Scientist: The target is a DUF5082 domain-containing protein from Coriobacteriaceae.

Its sequence is: MNQKKQELDAVQSERSQYMATAQRIGEIYDRLAQNKATVREKRDALNSFKDDEYAWFVGTQYDEAYRGSVQTVVGSYDTLIKLLDTNLDMLNNERRRYENKAYECDGLIGVLERGINYLGRSIQNLIN

The starting minibinder is: EDIFEKILEIAKEYVEFIRSHRDDDDDDREDRARRNYDQTKALTDRITEQLKNILKIAKRRRRQ

Modelled complex:
Amino acid sequence: MNQKKQELDAVQSERSQYMATAQRIGEIYDRLAQNKATVREKRDALNSFKDDEYAWFVGTQYDEAYRGSVQTVVGSYDTLIKLLDTNLDMLNNERRRYENKAYECDGLIGVLERGINYLGRSIQNLIN
Amino acid sequence: EDIFEKILEIAKEYVEFIRSHRDDDDDDREDRARRNYDQTKALTDRITEQLKNILKIAKRRRRQ
């Protein structure tokens, strides 16, 4: 009886740890998603600034060198945003991985609880 | 610029998280997290250098 209850307590603690881990990953995901939004805002601002600069500088060769450099930086921001999207997908997959570990614990918890209840009834029958 | 530091901090935090939660010696997951950190750092360093180059062009234009 006490050994089965100790096993149940251990599995319940393990389940709680998996869910806490999944929640921690979700918090990391939310922070990275906010950072991605900020990166996109900076990318859009730079791209719009390029268009304003183009209107101001039409007709000079120096404007083409400046505009080309800004376009290159905007491209690099787009690459970073794509990398951040990949990272967000990886975080979601990891969060689900720990959630599934917790769901496996739920199955084992049910088995242990039924076993404890059966043993309790069996002992009671022997005592009357 | 501050945003790049925040992004790199999160990437480093994730590497440390993977290392502390290795249940089955899954080095592939840690290696992927480390590669992600390295890629993020290289890209943010590149963007920083590209922004410095834009400032050089703007300073050169002012002088002329």

All structures and binding outcomes here are computational predictions, not measurements.

What does F to L at position 4, in the binder's first helix, do?

Colleague: It is predicted to be damaging. F4 rests against the target's Y77 and L80, whereas leucine hardly reaches either. The smaller side chain probably leaves that hydrophobic patch underfilled, and the starting design remains the parent sequence.

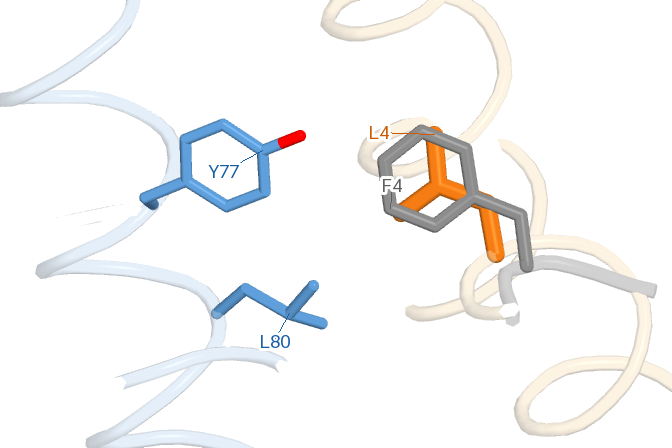
F to L at position 4 beside target Y77 and L80, with the old side chain gray, the new one orange and target residues blue. Only one of the repeated predictions is pictured each time, with dashes for its possible hydrogen bonds; the text counts only contacts that most of the models share.

Scientist: And Y to E at position 14, further along that helix?

Colleague: This mutant is also predicted to be damaging, so Y14 stays. Both side chains contact target L91. Glutamate adds a hydrogen bond to target N87, but binder N36 loses its own bond there. It may be merely swapping partners while putting a charge beside a leucine.

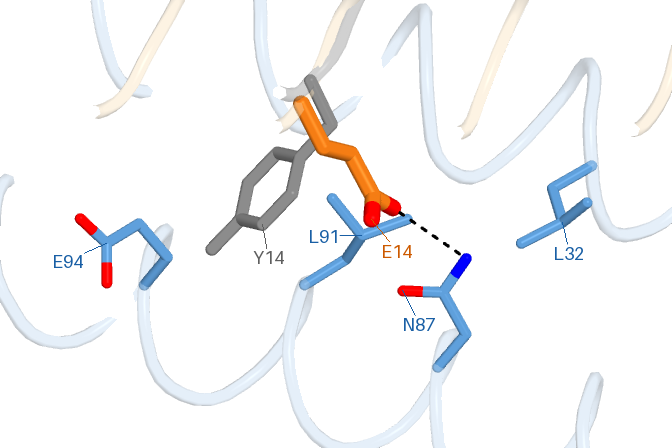
Y to E at position 14, with target L32, N87, L91 and E94.

Scientist: What about H to I at position 21, near the end of the first helix?

Colleague: That is predicted to be advantageous, and I21 enters the parent sequence. A backbone hydrogen bond with target Y98 gives way to packing against that tyrosine, which plausibly suits a nonpolar side chain. Elsewhere, binder E13 trades contact with target I28 for a salt bridge to R24, binder Y14 reaches target M90, and binder R29 hydrogen bonds to target Y98.

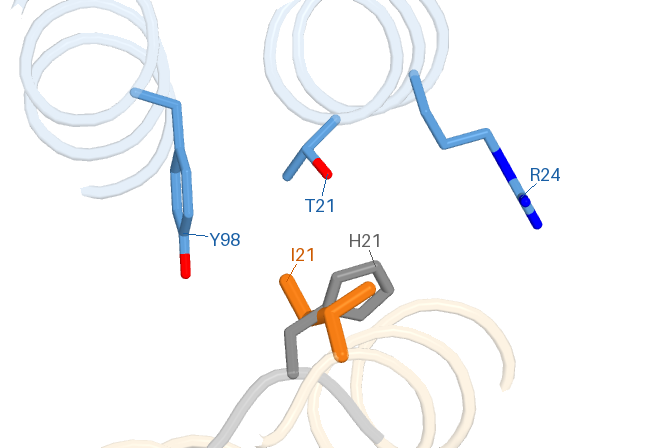
H to I at position 21, with target T21, R24 and Y98.

Scientist: Suppose the first helix takes I to Y at position 3 together with I to Q at position 7?

Colleague: The pair is predicted to be severely damaging and is dropped. Y3 keeps isoleucine's target neighbors, N35, T38, V39 and K42, with a backbone hydrogen bond to N35, and also contacts and hydrogen bonds to Y77. Q7 still meets target N35 and L84. Burying polar groups may cost more than the new bonds repay, but neither mutation can be singled out.

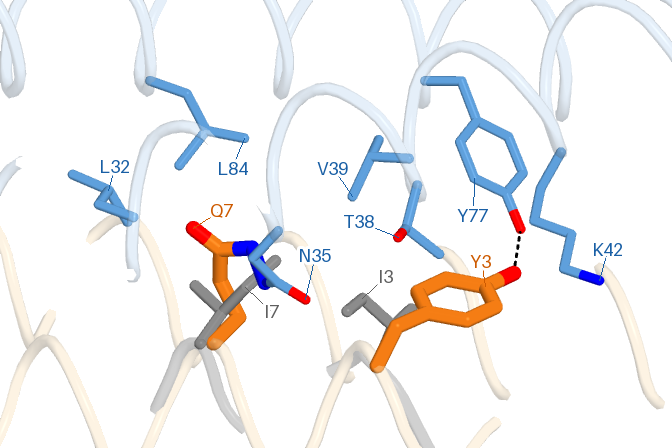
I to Y at position 3 and I to Q at position 7, with target N35, T38, V39, K42, Y77 and L84.

Scientist: How does I to K at position 3 fare on its own?

Colleague: The prediction is strongly damaging, so I3 remains. Isoleucine nestles among target N35, T38, V39 and K42, while the lysine mutant cannot be placed reliably. Repulsion from K42 is conceivable, but there are no dependable contacts to show it.

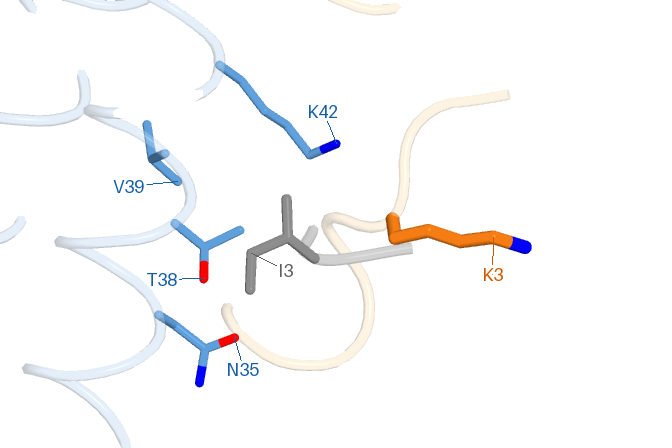
I to K at position 3, with target N35, T38, V39 and K42.

Scientist: What happens with I to Y at position 10, midway along the first helix?

Colleague: It is predicted to be highly damaging and is not kept. I10 lies against target R31 and L32. Tyrosine keeps L32 but leaves R31 for I28 and L91, and distant binder R61 loses target F57. The bulky ring may shift how the whole binder sits.

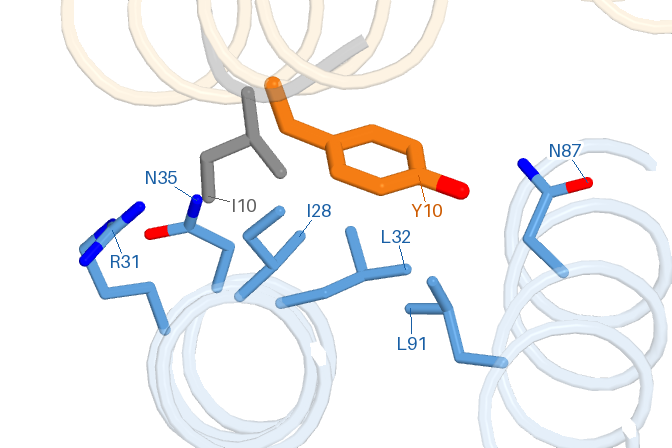
I to Y at position 10, with target I28, R31, L32 and L91.

Scientist: And I to K at position 10?

Colleague: Lysine, too, is predicted to be very damaging, leaving I10 in place. It touches target R31 but loses L32. Binder E13 and Y14 gain contact with target I28, and binder R29 with target R97, but E13's salt bridge to R31 and R29's hydrogen bond to Y98 disappear. Taken with tyrosine, this suggests a site suited to a compact hydrophobic side chain.

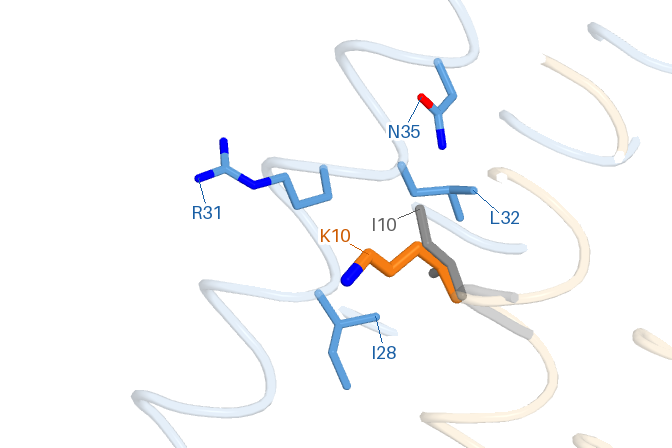
I to K at position 10, with target I28, R31, L32 and N35.

Scientist: Over in the second helix, what comes of R to V at position 61?

Colleague: A strongly damaging effect is predicted, and R61 is retained. Arginine contacts target F57 and Y62, and valine keeps these while adding W56. The contacts alone do not explain the result.

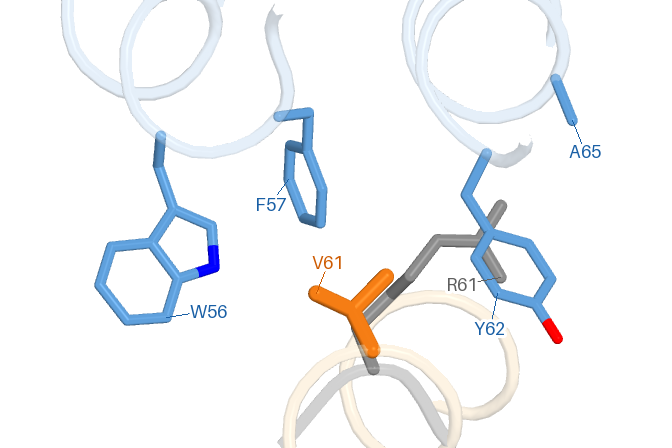
R to V at position 61, with target W56, F57, Y62 and A65.

Scientist: Back in the first helix, how about I to S at position 3?

Colleague: That mutation is predicted to be severely damaging and is discarded. Where isoleucine spans target N35, T38, V39 and K42, serine only grazes T38, probably being too small and polar to fill the space. Binder E13 also loses its salt bridge to target R24, and binder R29 exchanges its bond to target Y98 for contact with R97.

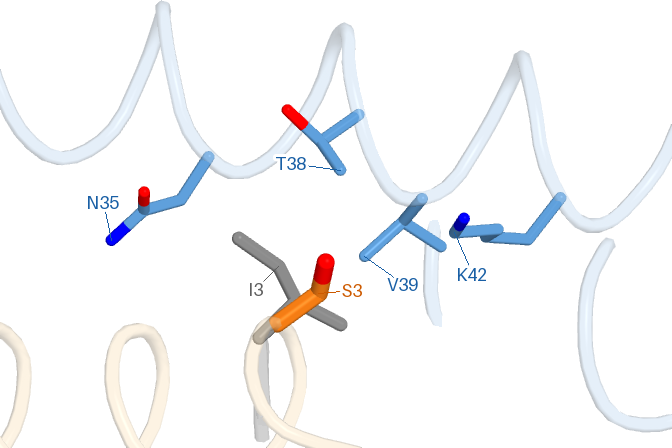
I to S at position 3, with target N35, T38, V39 and K42.

Scientist: What does Q to R at position 50 do in the second helix?

Colleague: It is predicted to be very damaging, so Q50 stays. Arginine preserves glutamine's contact with target V73 and hydrogen bond to S76, and reaches T72 as well. Nothing in these contacts accounts for the loss, though a charge may be costly on this uncharged patch.

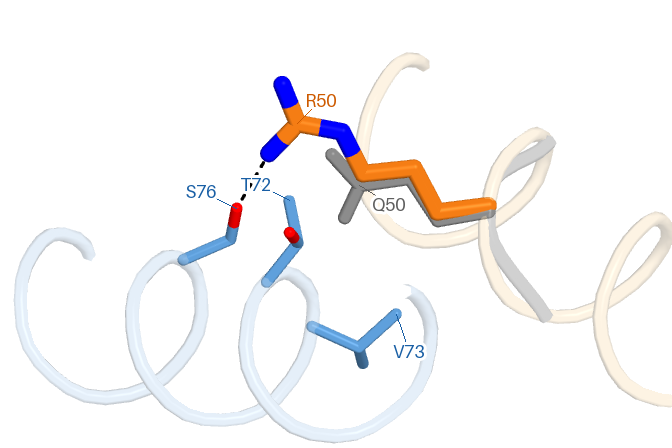
Q to R at position 50, with target T72, V73 and S76.

Scientist: Take D to N at position 23, in the binder's loop, with R to T at position 29, early in the second helix. What follows?

Colleague: Together they are predicted to be damaging, and neither is kept. D23 only brushes target Y18 and Y98, and asparagine makes no lasting contact. R29 forms a salt bridge with target E94 and a hydrogen bond with Y98, despite the nearby positive R97, whereas threonine scarcely reaches E94 or R97. Binder R32 takes over the salt bridge and binder N36 gains packing with target N87. That may be incomplete compensation, though the mutations' effects cannot be separated.

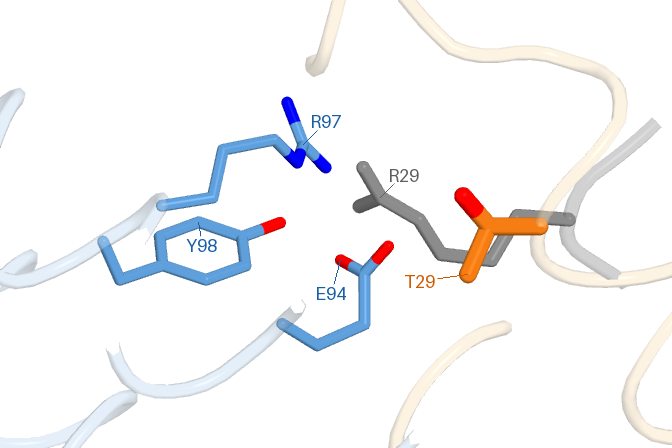
R to T at position 29, with target E94, R97 and Y98.

Scientist: And A to L at position 11, in the first helix?

Colleague: Leucine is predicted to be advantageous and joins I21 in the parent sequence. Alanine has no consistent contact, while leucine extends to target L32 and N87, apparently filling unused space. Binder Y14 also settles against target I28, and binder N36 against target N87.

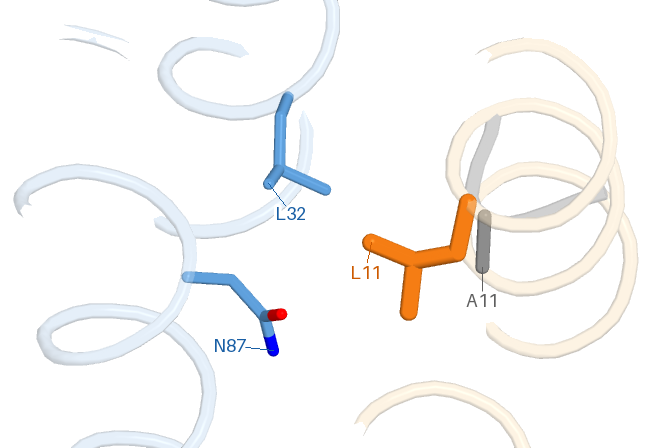
A to L at position 11, with target L32 and N87.

Scientist: What about A to F at position 58, late in the second helix?

Colleague: It is predicted to be tolerated, with essentially no change, so A58 stays. The ring reaches target F57, where alanine has no regular partner, but an added contact need not improve predicted binding.

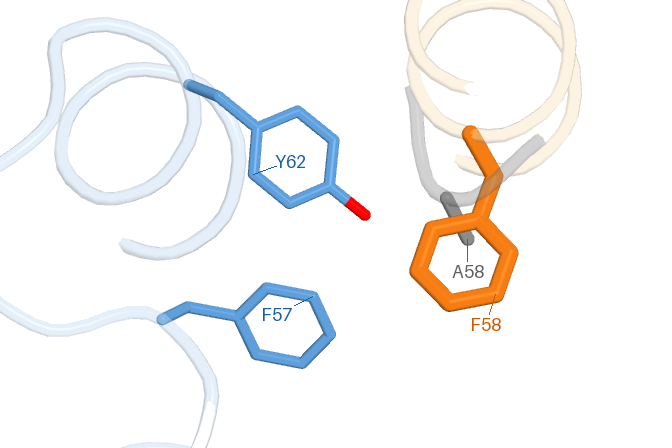
A to F at position 58, with target F57 and Y62.

Scientist: A turn further on, how does R to K at position 61 compare?

Colleague: The prediction is neutral: lysine is tolerated but not adopted. It meets target F57 and Y62 just as arginine does. Given the valine result, length or positive charge may be what matters here.

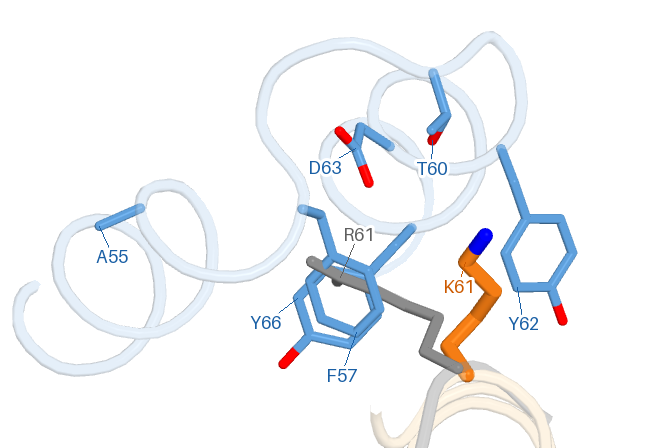
R to K at position 61, with target F57, Y62, D63 and Y66.

Scientist: What if the second helix carries I to L at position 47 and Q to I at position 50?

Colleague: This mutant is predicted to be highly damaging and is set aside. I47 covers target S76, Y77 and L80, whereas leucine touches V73 and S76. Isoleucine at position 50 keeps target V73 but cannot make glutamine's hydrogen bond to S76. Binder Q39 gains target L83, and binder R61 loses target Y62. The lost packing, the lost bond or both could be responsible.

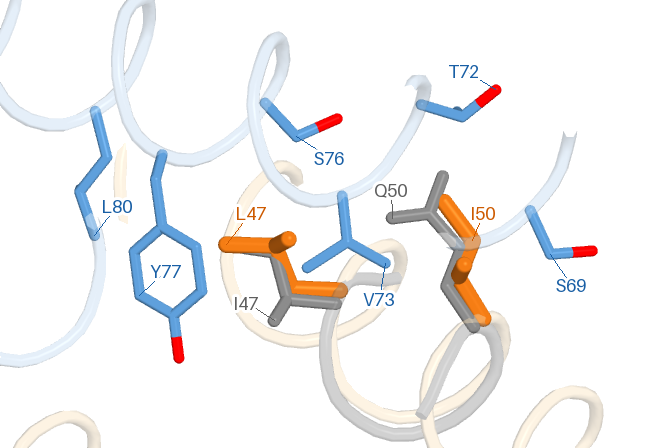
I to L at position 47 and Q to I at position 50, with target V73, S76, Y77 and L80.

Scientist: And K to Q at position 6, in the first helix?

Colleague: Glutamine is predicted to be tolerated, making little difference, and the parent sequence keeps K6. Either side chain just skims target N35, which suggests a peripheral position.

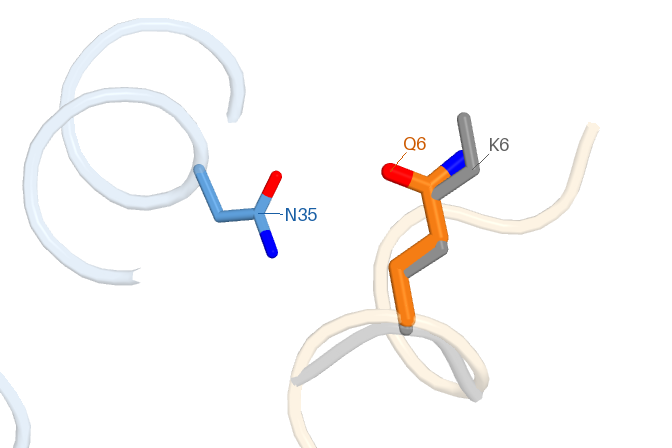
K to Q at position 6, with target N35.

Scientist: How about a mutation in each helix, F to Y at position 17 and T to Y at position 44?

Colleague: The combination is predicted to be severely damaging and is not carried forward. F17 lies across target T21, R24 and I25, and tyrosine gains a hydrogen bond to T21 but loses I25. T44 touches target L80, while Y44 finds no stable partner. Binder L11 also loses target L32 and N87, and binder I21 loses target Y98. Either mutation might be unseating the first helix.

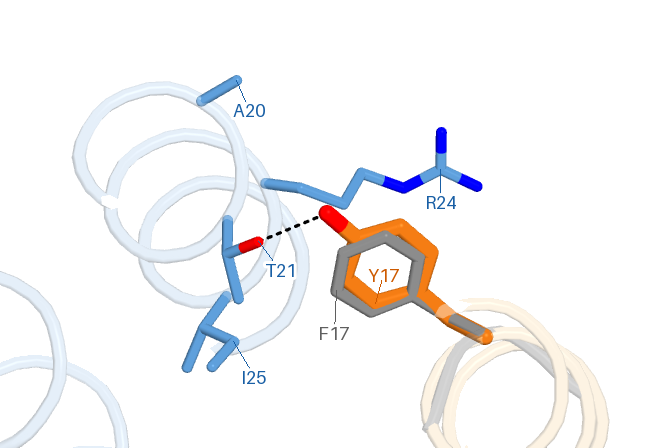
F to Y at position 17, with target A20, T21, R24 and I25.

Scientist: Again with one in each helix, what about I to V at position 3 and L to Q at position 43?

Colleague: The pair is predicted to be advantageous, and both enter the parent sequence. Valine keeps target N35, T38 and K42 and also meets V39, as isoleucine does in some models. Q43 retains leucine's contacts with target T79 and L80, adds L83 and hydrogen bonds to the backbone of S76, although binder R61 loses its packing with target F57 and Y62. Valine stays branched and nonpolar while glutamine finds a partner for its amide, so either could contribute.

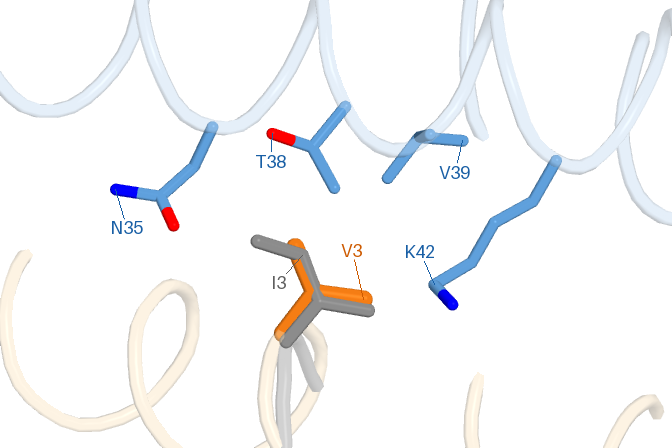
I to V at position 3, with target N35, T38, V39 and K42.

Scientist: Which design is best overall?

Colleague: The one carrying V3, L11, I21 and Q43. It is predicted to bind far better than the starting design, with a confidently modelled interface.

Its sequence is: EDVFEKILEILKEYVEFIRSIRDDDDDDREDRARRNYDQTKAQTDRITEQLKNILKIAKRRRRQ

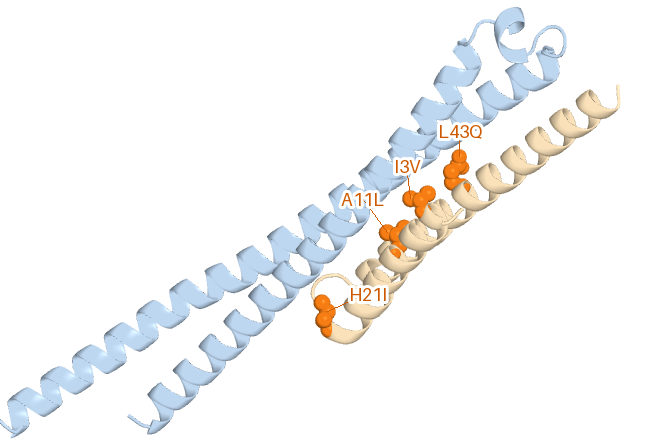
The final complex, with the target pale blue, the binder pale orange and side chains that differ from the start as orange spheres.

Scientist: So what does this target want from a binder?

Colleague: The predictions favor closely fitted hydrophobic side chains along its helices. On the binder's first helix, that means valine or isoleucine at position 3 near target T38 and V39, phenylalanine at 4 against Y77 and L80, isoleucine at 10 and leucine at 11 around L32, tyrosine at 14 by L91, and isoleucine at 21 against Y98.

On the second helix, they favor glutamine at 50, bonding to target S76, and a long, positive side chain at 61. Binder I7, F17, T44 and I47 for packing, Q43 for its hydrogen bond, and R29 opposite target E94 are supported only by paired mutations. Binder L51, I54 and I57 cover the target from Y66 to V73 but are untested.

The predictions argue against charge at binder positions 3, 10, 14 and 50, serine at 3, a smaller side chain at 4, a bulky ring at 10 and valine at 61. Extra contacts alone are not enough: the target appears to favor those that fill open space while preserving the hydrophobic fit around them.